# Exploring the interface between a minibinder and a LysM domain protein

The target, a LysM peptidoglycan-binding domain-containing protein from Eubacteriales: MAMTKMQYKNFIFDINPSDIKLTLKKNLAKTNVMHSTQVCSEVGESVAVISGKGRFVGENAIKKAYELIRIYNKQGADFLFTPCCAPMLAVFNKLNISYSSDSKRVEYTFEFTQQGRRKAEKYDFGYTFANEGENLFDIAERTQISIEKIVELNDFCGVFSVKEGDKVWLM

The starting design, an 81-residue helical minibinder: MYEMIYEEMLELVEERLDEEGRERVAGYLEAIREEIENPENEDRELLLYYLYAIIKALKFGNPEAGEAAWREYLRRVARRR

Co-folded model of the target and the binder:
């Protein structure tokens, strides 16, 4: 294989989307200082939004569309692999499906948002709940607390033993 | 602890990858074994995070995605230094 195929969870695009757009936005804090001058500073890493469009064609177009809808309906982030960007943990947050009258062509548009990260003290009550498909590495990444600390604070059998809905203590 | 997590990942490789995938990941495992065992290595968590991404890419026959994950790990380590 000569090119990365777009992949998210259990879905791989046999033919990559025709258009992929990367939108970057920095998280900035704005601080008013004397004389009403505003100062911006970065308060975290930039957040990527990956959007685009493509189509499924042929006798399996409708089946592929249903499979993609099932993936969209699954909660939680997962690694997003694209041919144009470094892999990232992302949430599948928008999906549009347009069916042709003959059902042999399905056009789609999508949007993935890189999973935001915030420090552990910003989670209510000092814990979070595991999303579908998350393990403790995923939680450490989105909460910015080390895996060592999370393992010390919780009684899981292993990093990959976490199940959707489990409470995970952060402090 | 990182050694225990690494062992969990070796189990994932055996359970989830076919022989071609296991052979491909073995090259990555050889490169990182000493780093996982090195208590002075501050990047062990990041390394395991991207090893997990490699395993996921290889499960679906997407070796170029696995290579992209490896390059991103290396880029992030270089950026810290």
């Amino acid at each position: 294989m000569a090119m990365t195929k777009m992949q998210y969870k259990n879905f791989i695009f046999d033919i990559n989307p025709s258009d992929i757009k990367l939108t970057l936005k920095k998280n900035l804090a704005k601080t008013n200082v004397m004389h009403s001058t505003q100062v911006c500073s970065e308060v975290g890493e930039s957040v990527a939004v990956i959007s685009g469009k493509g189509r499924f064609v042929g006798e399996n177009a409708i089946k592929k569309a249903y499979e993609l809808i099932r993936i969209y309906n699954k909660q939680g982030a997962d690694f997003l692999f694209t041919p144009c960007c470094a892999p990232m943990l992302a949430v599948f947050n928008k999906l549009n499906i347009s069916y042709s009258s003959d059902s042999k062509r399905v056009e789609y548009t999508f949007e993935f948002t890189q999973q935001g990260r915030r420090k552990a003290e910003k989670y209510d009550f000092g814990y979070t709940f595991a999303n579908e498909g998350e393990n403790l590495f995923d939680i450490a990444e989105r909460t910015q607390i080390s895996i060592e600390k999370i393992v010390e604070l919780n009684d899981f059998c292993g990093v990959f033993s976490v199940k959707e809905g489990d409470k995970v203590w952060l402090m | 602890m990182y050694e225990m997590i690494y062992e969990e990942m070796l189990e994932l490789v055996e359970e989830r990858l076919d022989e071609e995938g296991r052979e491909r990941v073995a090259g990555y495992l050889e490169a990182i074994r000493e780093e996982i065992e090195n208590p002075e290595n501050e990047d062990r968590e990041l390394l395991l995070y991207y090893l997990y991404a490699i395993i996921k890419a290889l499960k679906f026959g997407n070796p170029e995605a696995g290579e992209a994950a490896w390059r991103e790990y290396l880029r992030r380590v270089a950026r810290r230094r």

The site had two neighbouring patches. Binder helix 1 and the early part of helix 3 lay against target Phe137, Val159 and Phe160, near several acidic residues. The rest of helix 3, the following loop and helix 4 covered target Phe79, Phe81, Pro87 and the N-terminal segment.

All structures and binding outcomes here were computed from modelled complexes, not measured. Each variant was built on the best design so far, the incumbent, and compared with it.

## 1. Met4Arg and Leu12Phe

This pair in helix 1 was predicted to strengthen binding, and the variant became the incumbent. Met4 had made no lasting contact, whereas the longer arginine reached target Val151 and Asp155 and hydrogen-bonded to the Cys157 backbone. Phe12 only grazed target Phe160, against which leucine had packed. Arginine suits an acidic neighbourhood, but neither change was tested alone.

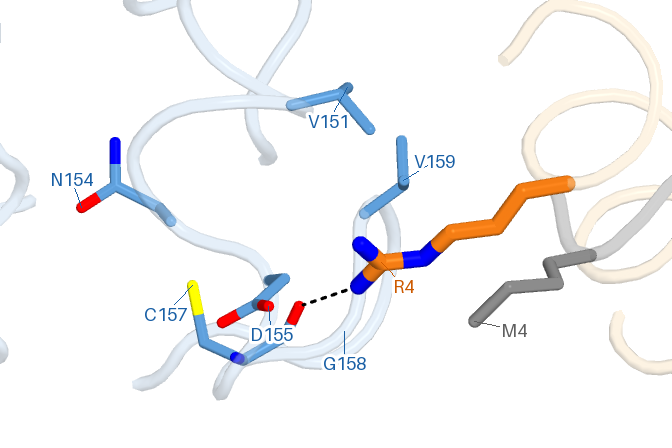
Met4Arg near target Val151, Asp155 and Cys157, with the old side chain in gray, the new one in orange and target residues in blue. Each close-up shows one of several predicted models, with close polar atoms joined by dashes; the description keeps to bonds found in a majority of the models.

## 2. Tyr52Lys and Ala53Arg

With these helix 3 changes, the design ranked far lower and had no reliable pose. Tyr52 had lain against target Phe79 and Phe137 and hydrogen-bonded to Asp138, while Ala53 sat against Phe79 and Phe81. Long, charged side chains were probably a poor match for this aromatic surface.

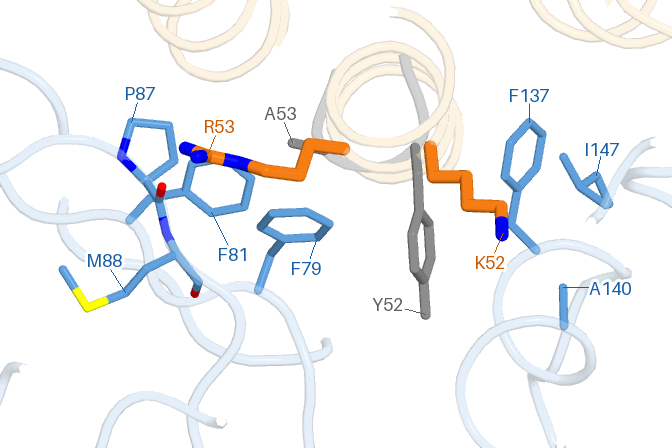
Tyr52Lys and Ala53Arg laid onto the earlier design's pose, with target Phe79, Phe81 and Phe137.

## 3. Tyr49Val

Valine at this helix 3 position was expected to enhance affinity and was carried forward. Like tyrosine, it packed against target Phe79. Elsewhere, binder Met9 regained target Phe137 and binder Glu45 regained its hydrogen bond to the Ile147 backbone, although Arg4 lost its contacts. The smaller side chain may have let the helices settle more comfortably.

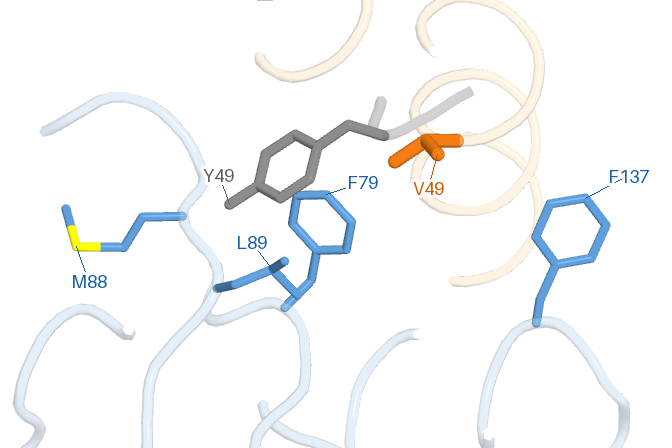
Tyr49Val beside target Phe79 and Phe137.

## 4. Asn62Val and Glu72Phe

The predicted effect was strongly negative, and no convincing complex emerged. Asn62, in the loop after helix 3, had hydrogen-bonded to target Gln7 and the Lys5 backbone, which a valine side chain cannot do. Glu72 in helix 4 had rested on target Ala86. Losing the loop's polar anchor is a plausible cause, though phenylalanine may have contributed.

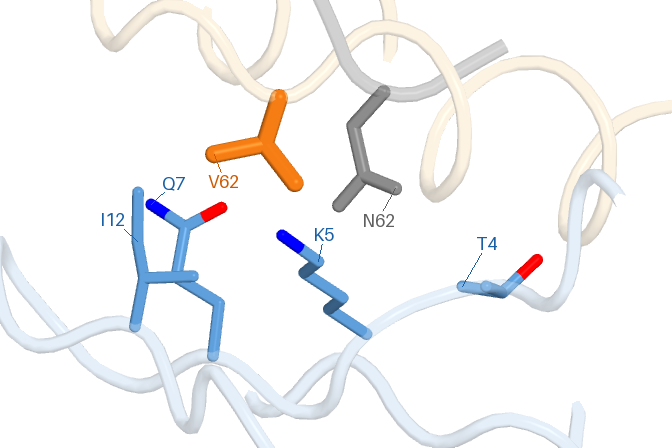
Asn62Val among target Lys5, Gln7 and Ile12.

## 5. Ala57Gly and Ala65Leu

This variant was predicted to bind far more weakly, and its placement was uncertain. Both alanines had packed against target Phe81, from helices 3 and 4 respectively. Glycine removes a methyl group and can loosen a helix, while leucine may have needed more room than was available.

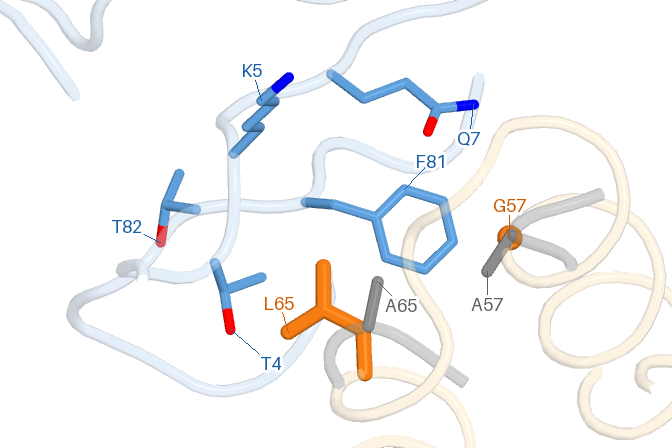
Ala57Gly and Ala65Leu near target Gln7 and Phe81.

## 6. Ile5Gly and Ala57Gly

Two glycines were expected to reduce affinity. Ile5 in helix 1 had packed against target Phe137, Val151 and Val159; glycine held none of them. Gly57 merely brushed target Gln7 and Phe81, and the binder shifted. Both changes removed nonpolar surface, which probably loosened the fit.

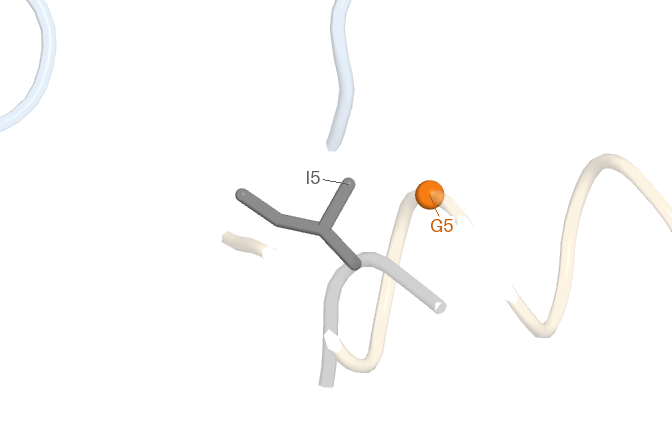
Ile5Gly with the old binder laid onto the new pose, where no target residue is close enough to be drawn.

## 7. Val49Ile and Tyr52Leu

The variant ranked much lower. Ile49 kept target Phe79 and added Phe137 and Ile147. Leu52 still touched target Phe137, but lost tyrosine's packing on Phe160 and its hydrogen bonds to Asn135 and Asp138. New hydrophobic contacts apparently could not replace a ring with a polar tip, though the extra bulk at 49 may also have mattered.

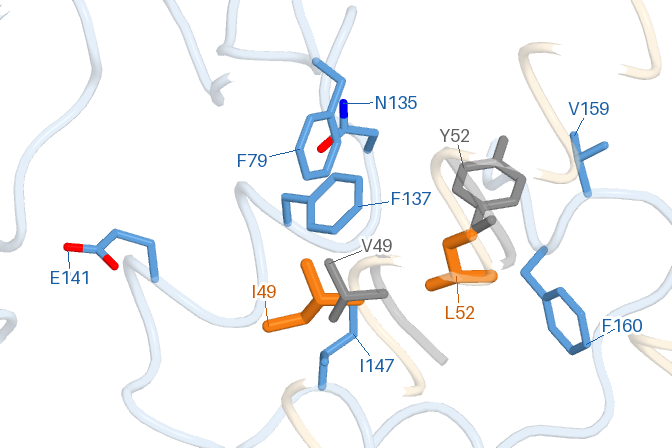
Val49Ile and Tyr52Leu with target Phe79, Asn135, Phe137 and Ile147.

## 8. Tyr52Arg and Glu64Asp

These changes were predicted to weaken binding. Arg52 formed salt bridges with target Asp78 and Glu141 but gave up Asn135, Asp138 and Phe160. In helix 4, the shorter Asp64 kept target Thr4 and lost Ala2 and Met3. The new charge pairs seemingly did not make up for the losses.

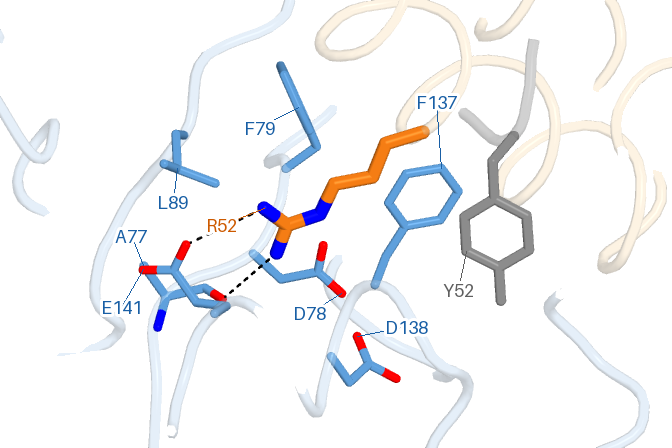
Tyr52Arg among target Asp78, Phe137, Asp138 and Glu141.

## 9. Glu8His and Tyr50Lys

The design was predicted to bind much more weakly, with no dependable pose. Glu8 in helix 1 had lain along target Gly158 to Phe160, hydrogen-bonding to the Val159 backbone. Tyr50 in helix 3 had packed on target Phe79. Histidine may not reproduce that bond, and lysine offers no ring; either could explain the drop.

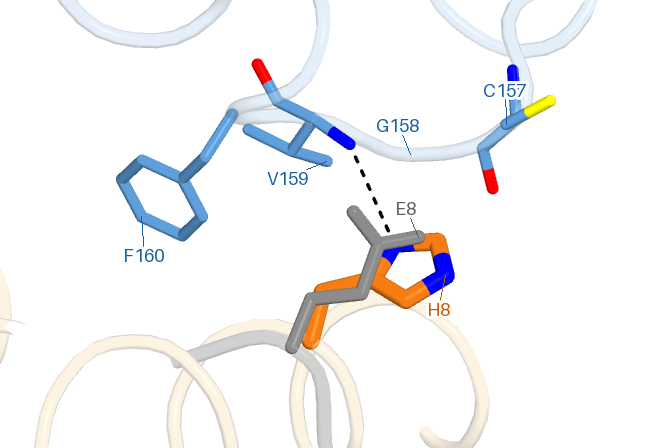
Glu8His beside the target loop from Cys157 to Phe160.

## 10. Phe60Leu and Ala65Gly

This variant was predicted to bind more tightly and became the incumbent. Leu60, at the end of helix 3, kept phenylalanine's contacts with target Gln7, Asn10 and Ile12. Gly65 only skimmed target Phe81, on which alanine had packed, and binder Ala53 lost that ring too. The contacts do not explain the gain, although less bulk may have eased crowding.

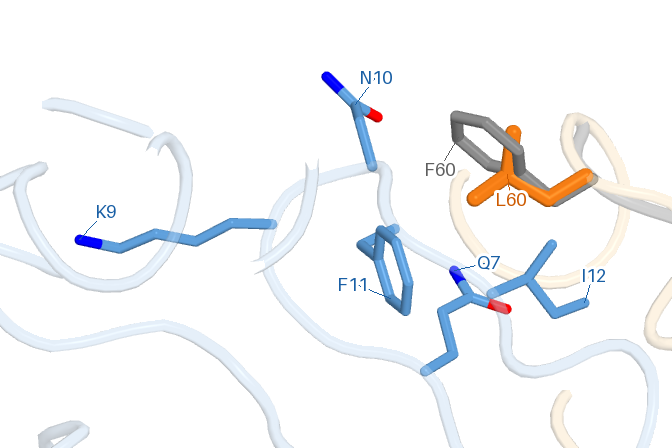
Phe60Leu against target Gln7, Asn10 and Ile12.

## 11. Ala57Ser and Glu72Val

A large loss of affinity was expected. Ser57 made only glancing contact with target Phe81, perhaps because a hydroxyl suits that ring less well than alanine's methyl. Val72 still touched target Ala86. Binder Lys56 lost its backbone hydrogen bond to target Gln7 and swapped its salt bridge from Glu141 to Asp138.

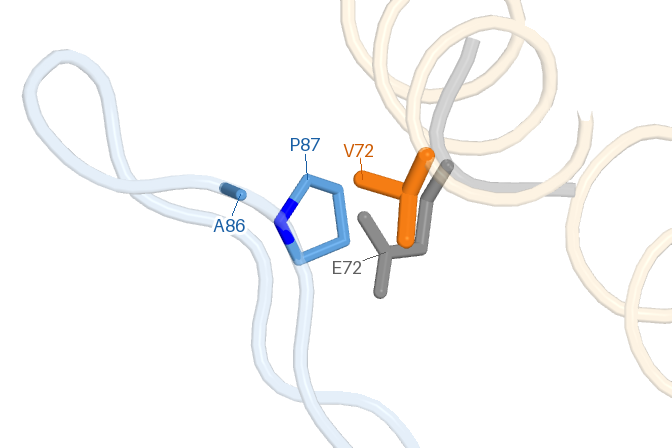
Glu72Val next to target Ala86 and Pro87.

## 12. Tyr52Trp and Glu64Gln

The predicted effect was roughly neutral, so the incumbent stayed. Trp52 kept the packing on target Phe137 and Phe160 and the hydrogen bond to Asp138, though not the one to Asn135. Gln64 retained glutamate's contacts with target Ala2, Met3 and Thr4. Preserving an aromatic donor at 52 and a long polar side chain at 64 seemed sufficient.

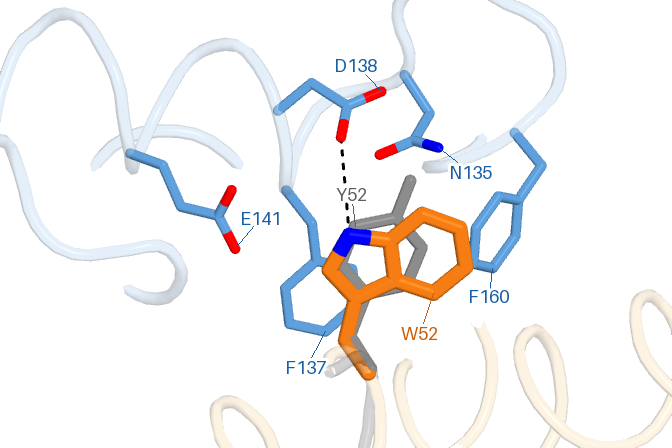
Tyr52Trp with target Asn135, Phe137, Asp138 and Phe160.

## 13. Ala69Phe

This single change in helix 4 was predicted to weaken binding sharply. Alanine had hardly reached target Phe81 and Pro87, while phenylalanine packed on both and on Phe79. However, binder Tyr50 lost target Phe79, and Lys56 rearranged as in variant 11. The ring probably disturbed neighbours that had already fitted well.

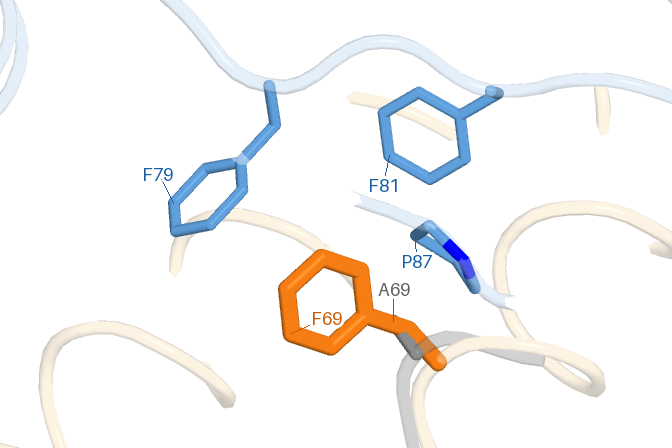
Ala69Phe among target Phe79, Phe81 and Pro87.

## 14. Met1Tyr and Phe12Trp

The larger aromatics ranked far below the incumbent. The N-terminal methionine had lain across target Glu148, Val151 and Glu152, but tyrosine only brushed Val151. Trp12 kept target Phe160. Binder Arg4 lost the salt bridge it had by then formed with target Asp155, and binder Ile5 lost Val159, suggesting that helix 1 sat less well.

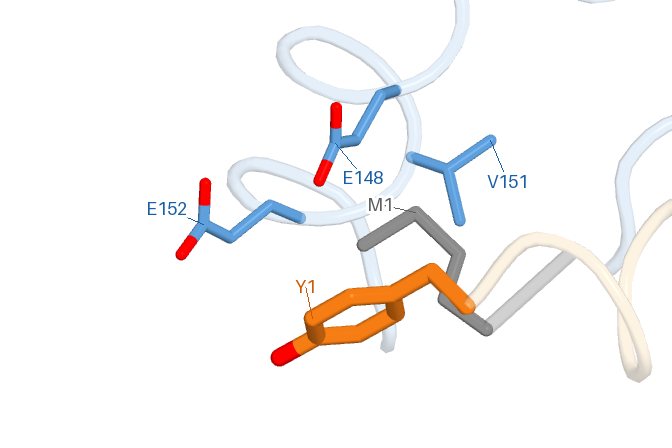
Met1Tyr beside target Glu148, Val151 and Glu152.

## 15. Phe12Val and Glu64Ile

This pair was expected to reduce affinity greatly. Val12, apparently too short, lost phenylalanine's contact with target Phe160. Ile64 still packed on target Ala2, Met3 and Thr4, but its backbone no longer hydrogen-bonded to Thr4. With losses in both patches, the cause could not be pinned on either change.

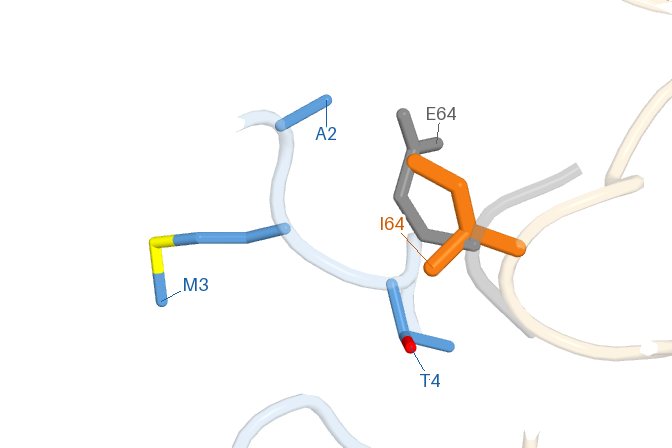
Glu64Ile against target Ala2, Met3 and Thr4.

## 16. Tyr52Lys

On its own, lysine at 52 had a strongly negative predicted effect. It kept only target Phe137, losing Phe160 and the hydrogen bonds to Asn135 and Asp138, and formed no salt bridge despite the nearby acids. This isolated change supported the inference that the position favors a hydrogen-bonding ring over a positive charge.

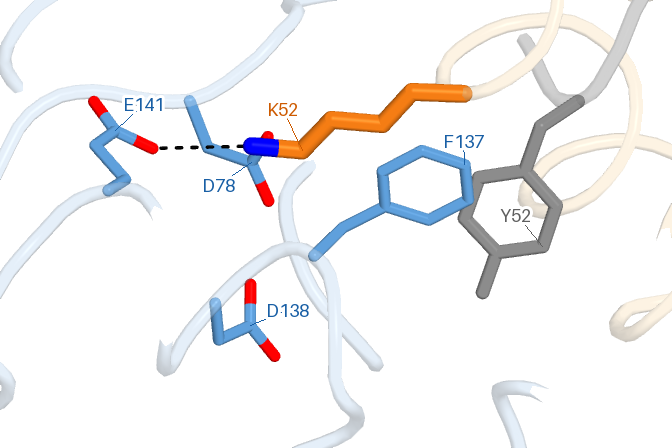
Tyr52Lys with the old binder laid onto the new pose, near target Asp78, Phe137, Asp138 and Glu141.

## 17. Ala68Val and Glu72Met

With these helix 4 changes, the design was predicted to bind far more weakly. Val68 still packed on target Pro87 and Met72 on Ala86, so the local contacts explain little. Binder Lys56 again lost its bonds to target Gln7 and Glu141, hinting that added bulk or lost charge had nudged the fit.

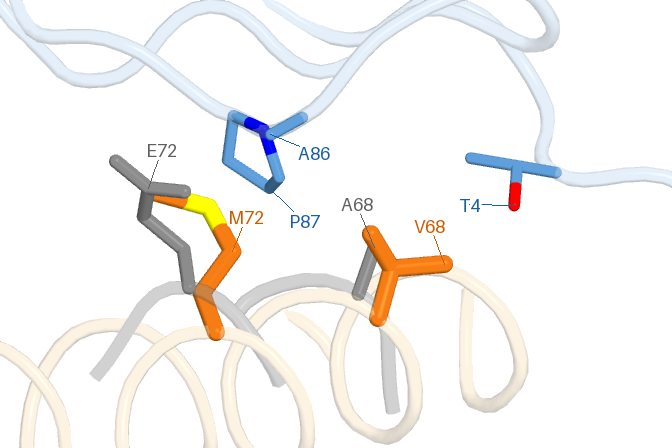
Ala68Val and Glu72Met near target Ala86 and Pro87.

## What this target wants

The best design was variant 10, carrying Met4Arg, Leu12Phe, Tyr49Val, Phe60Leu and Ala65Gly. It ranked far above the start, with a confidently modelled interface.

Its sequence: MYERIYEEMLEFVEERLDEEGRERVAGYLEAIREEIENPENEDRELLLVYLYAIIKALKLGNPEGGEAAWREYLRRVARRR

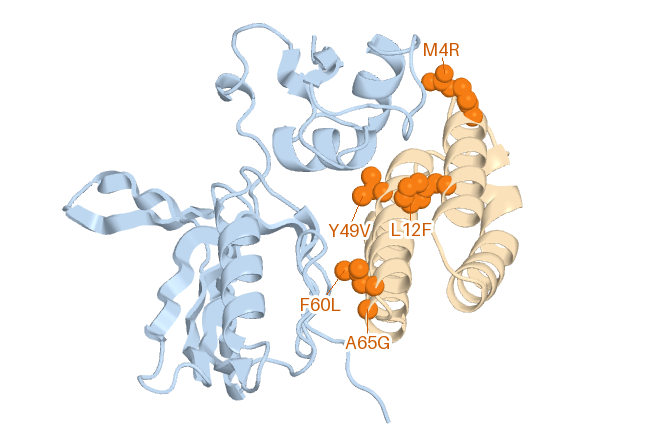
The whole final complex, with the target in pale blue, the binder in pale orange and side chains that differ from the start as orange spheres.

Around target Phe137 and Phe160, the predictions favor hydrophobic side chains at binder positions 5, 9, 12 and 48, plus an aromatic hydrogen-bond donor, tyrosine or tryptophan, at 52. Flexible Met1 and the polar contacts of Arg4, Glu8 and Glu45 frame this patch.

Around target Phe79 and Phe81, they favor Tyr50 alongside compact residues: valine at 49, alanine at 53, 57, 68 and 69, and glycine at 65. Along the target's N-terminal segment, the favored arrangement has leucine at 60, hydrogen bonds from Asn62 and the Lys56 backbone, and glutamate or glutamine at 64.

The predictions argue against lysine at 52, a large ring at 69 and, more tentatively because the changes came in pairs, stripping side chains from 5, 12 or 57 or making 72 hydrophobic. Extra contacts often accompanied weaker predicted binding when existing ones were disturbed.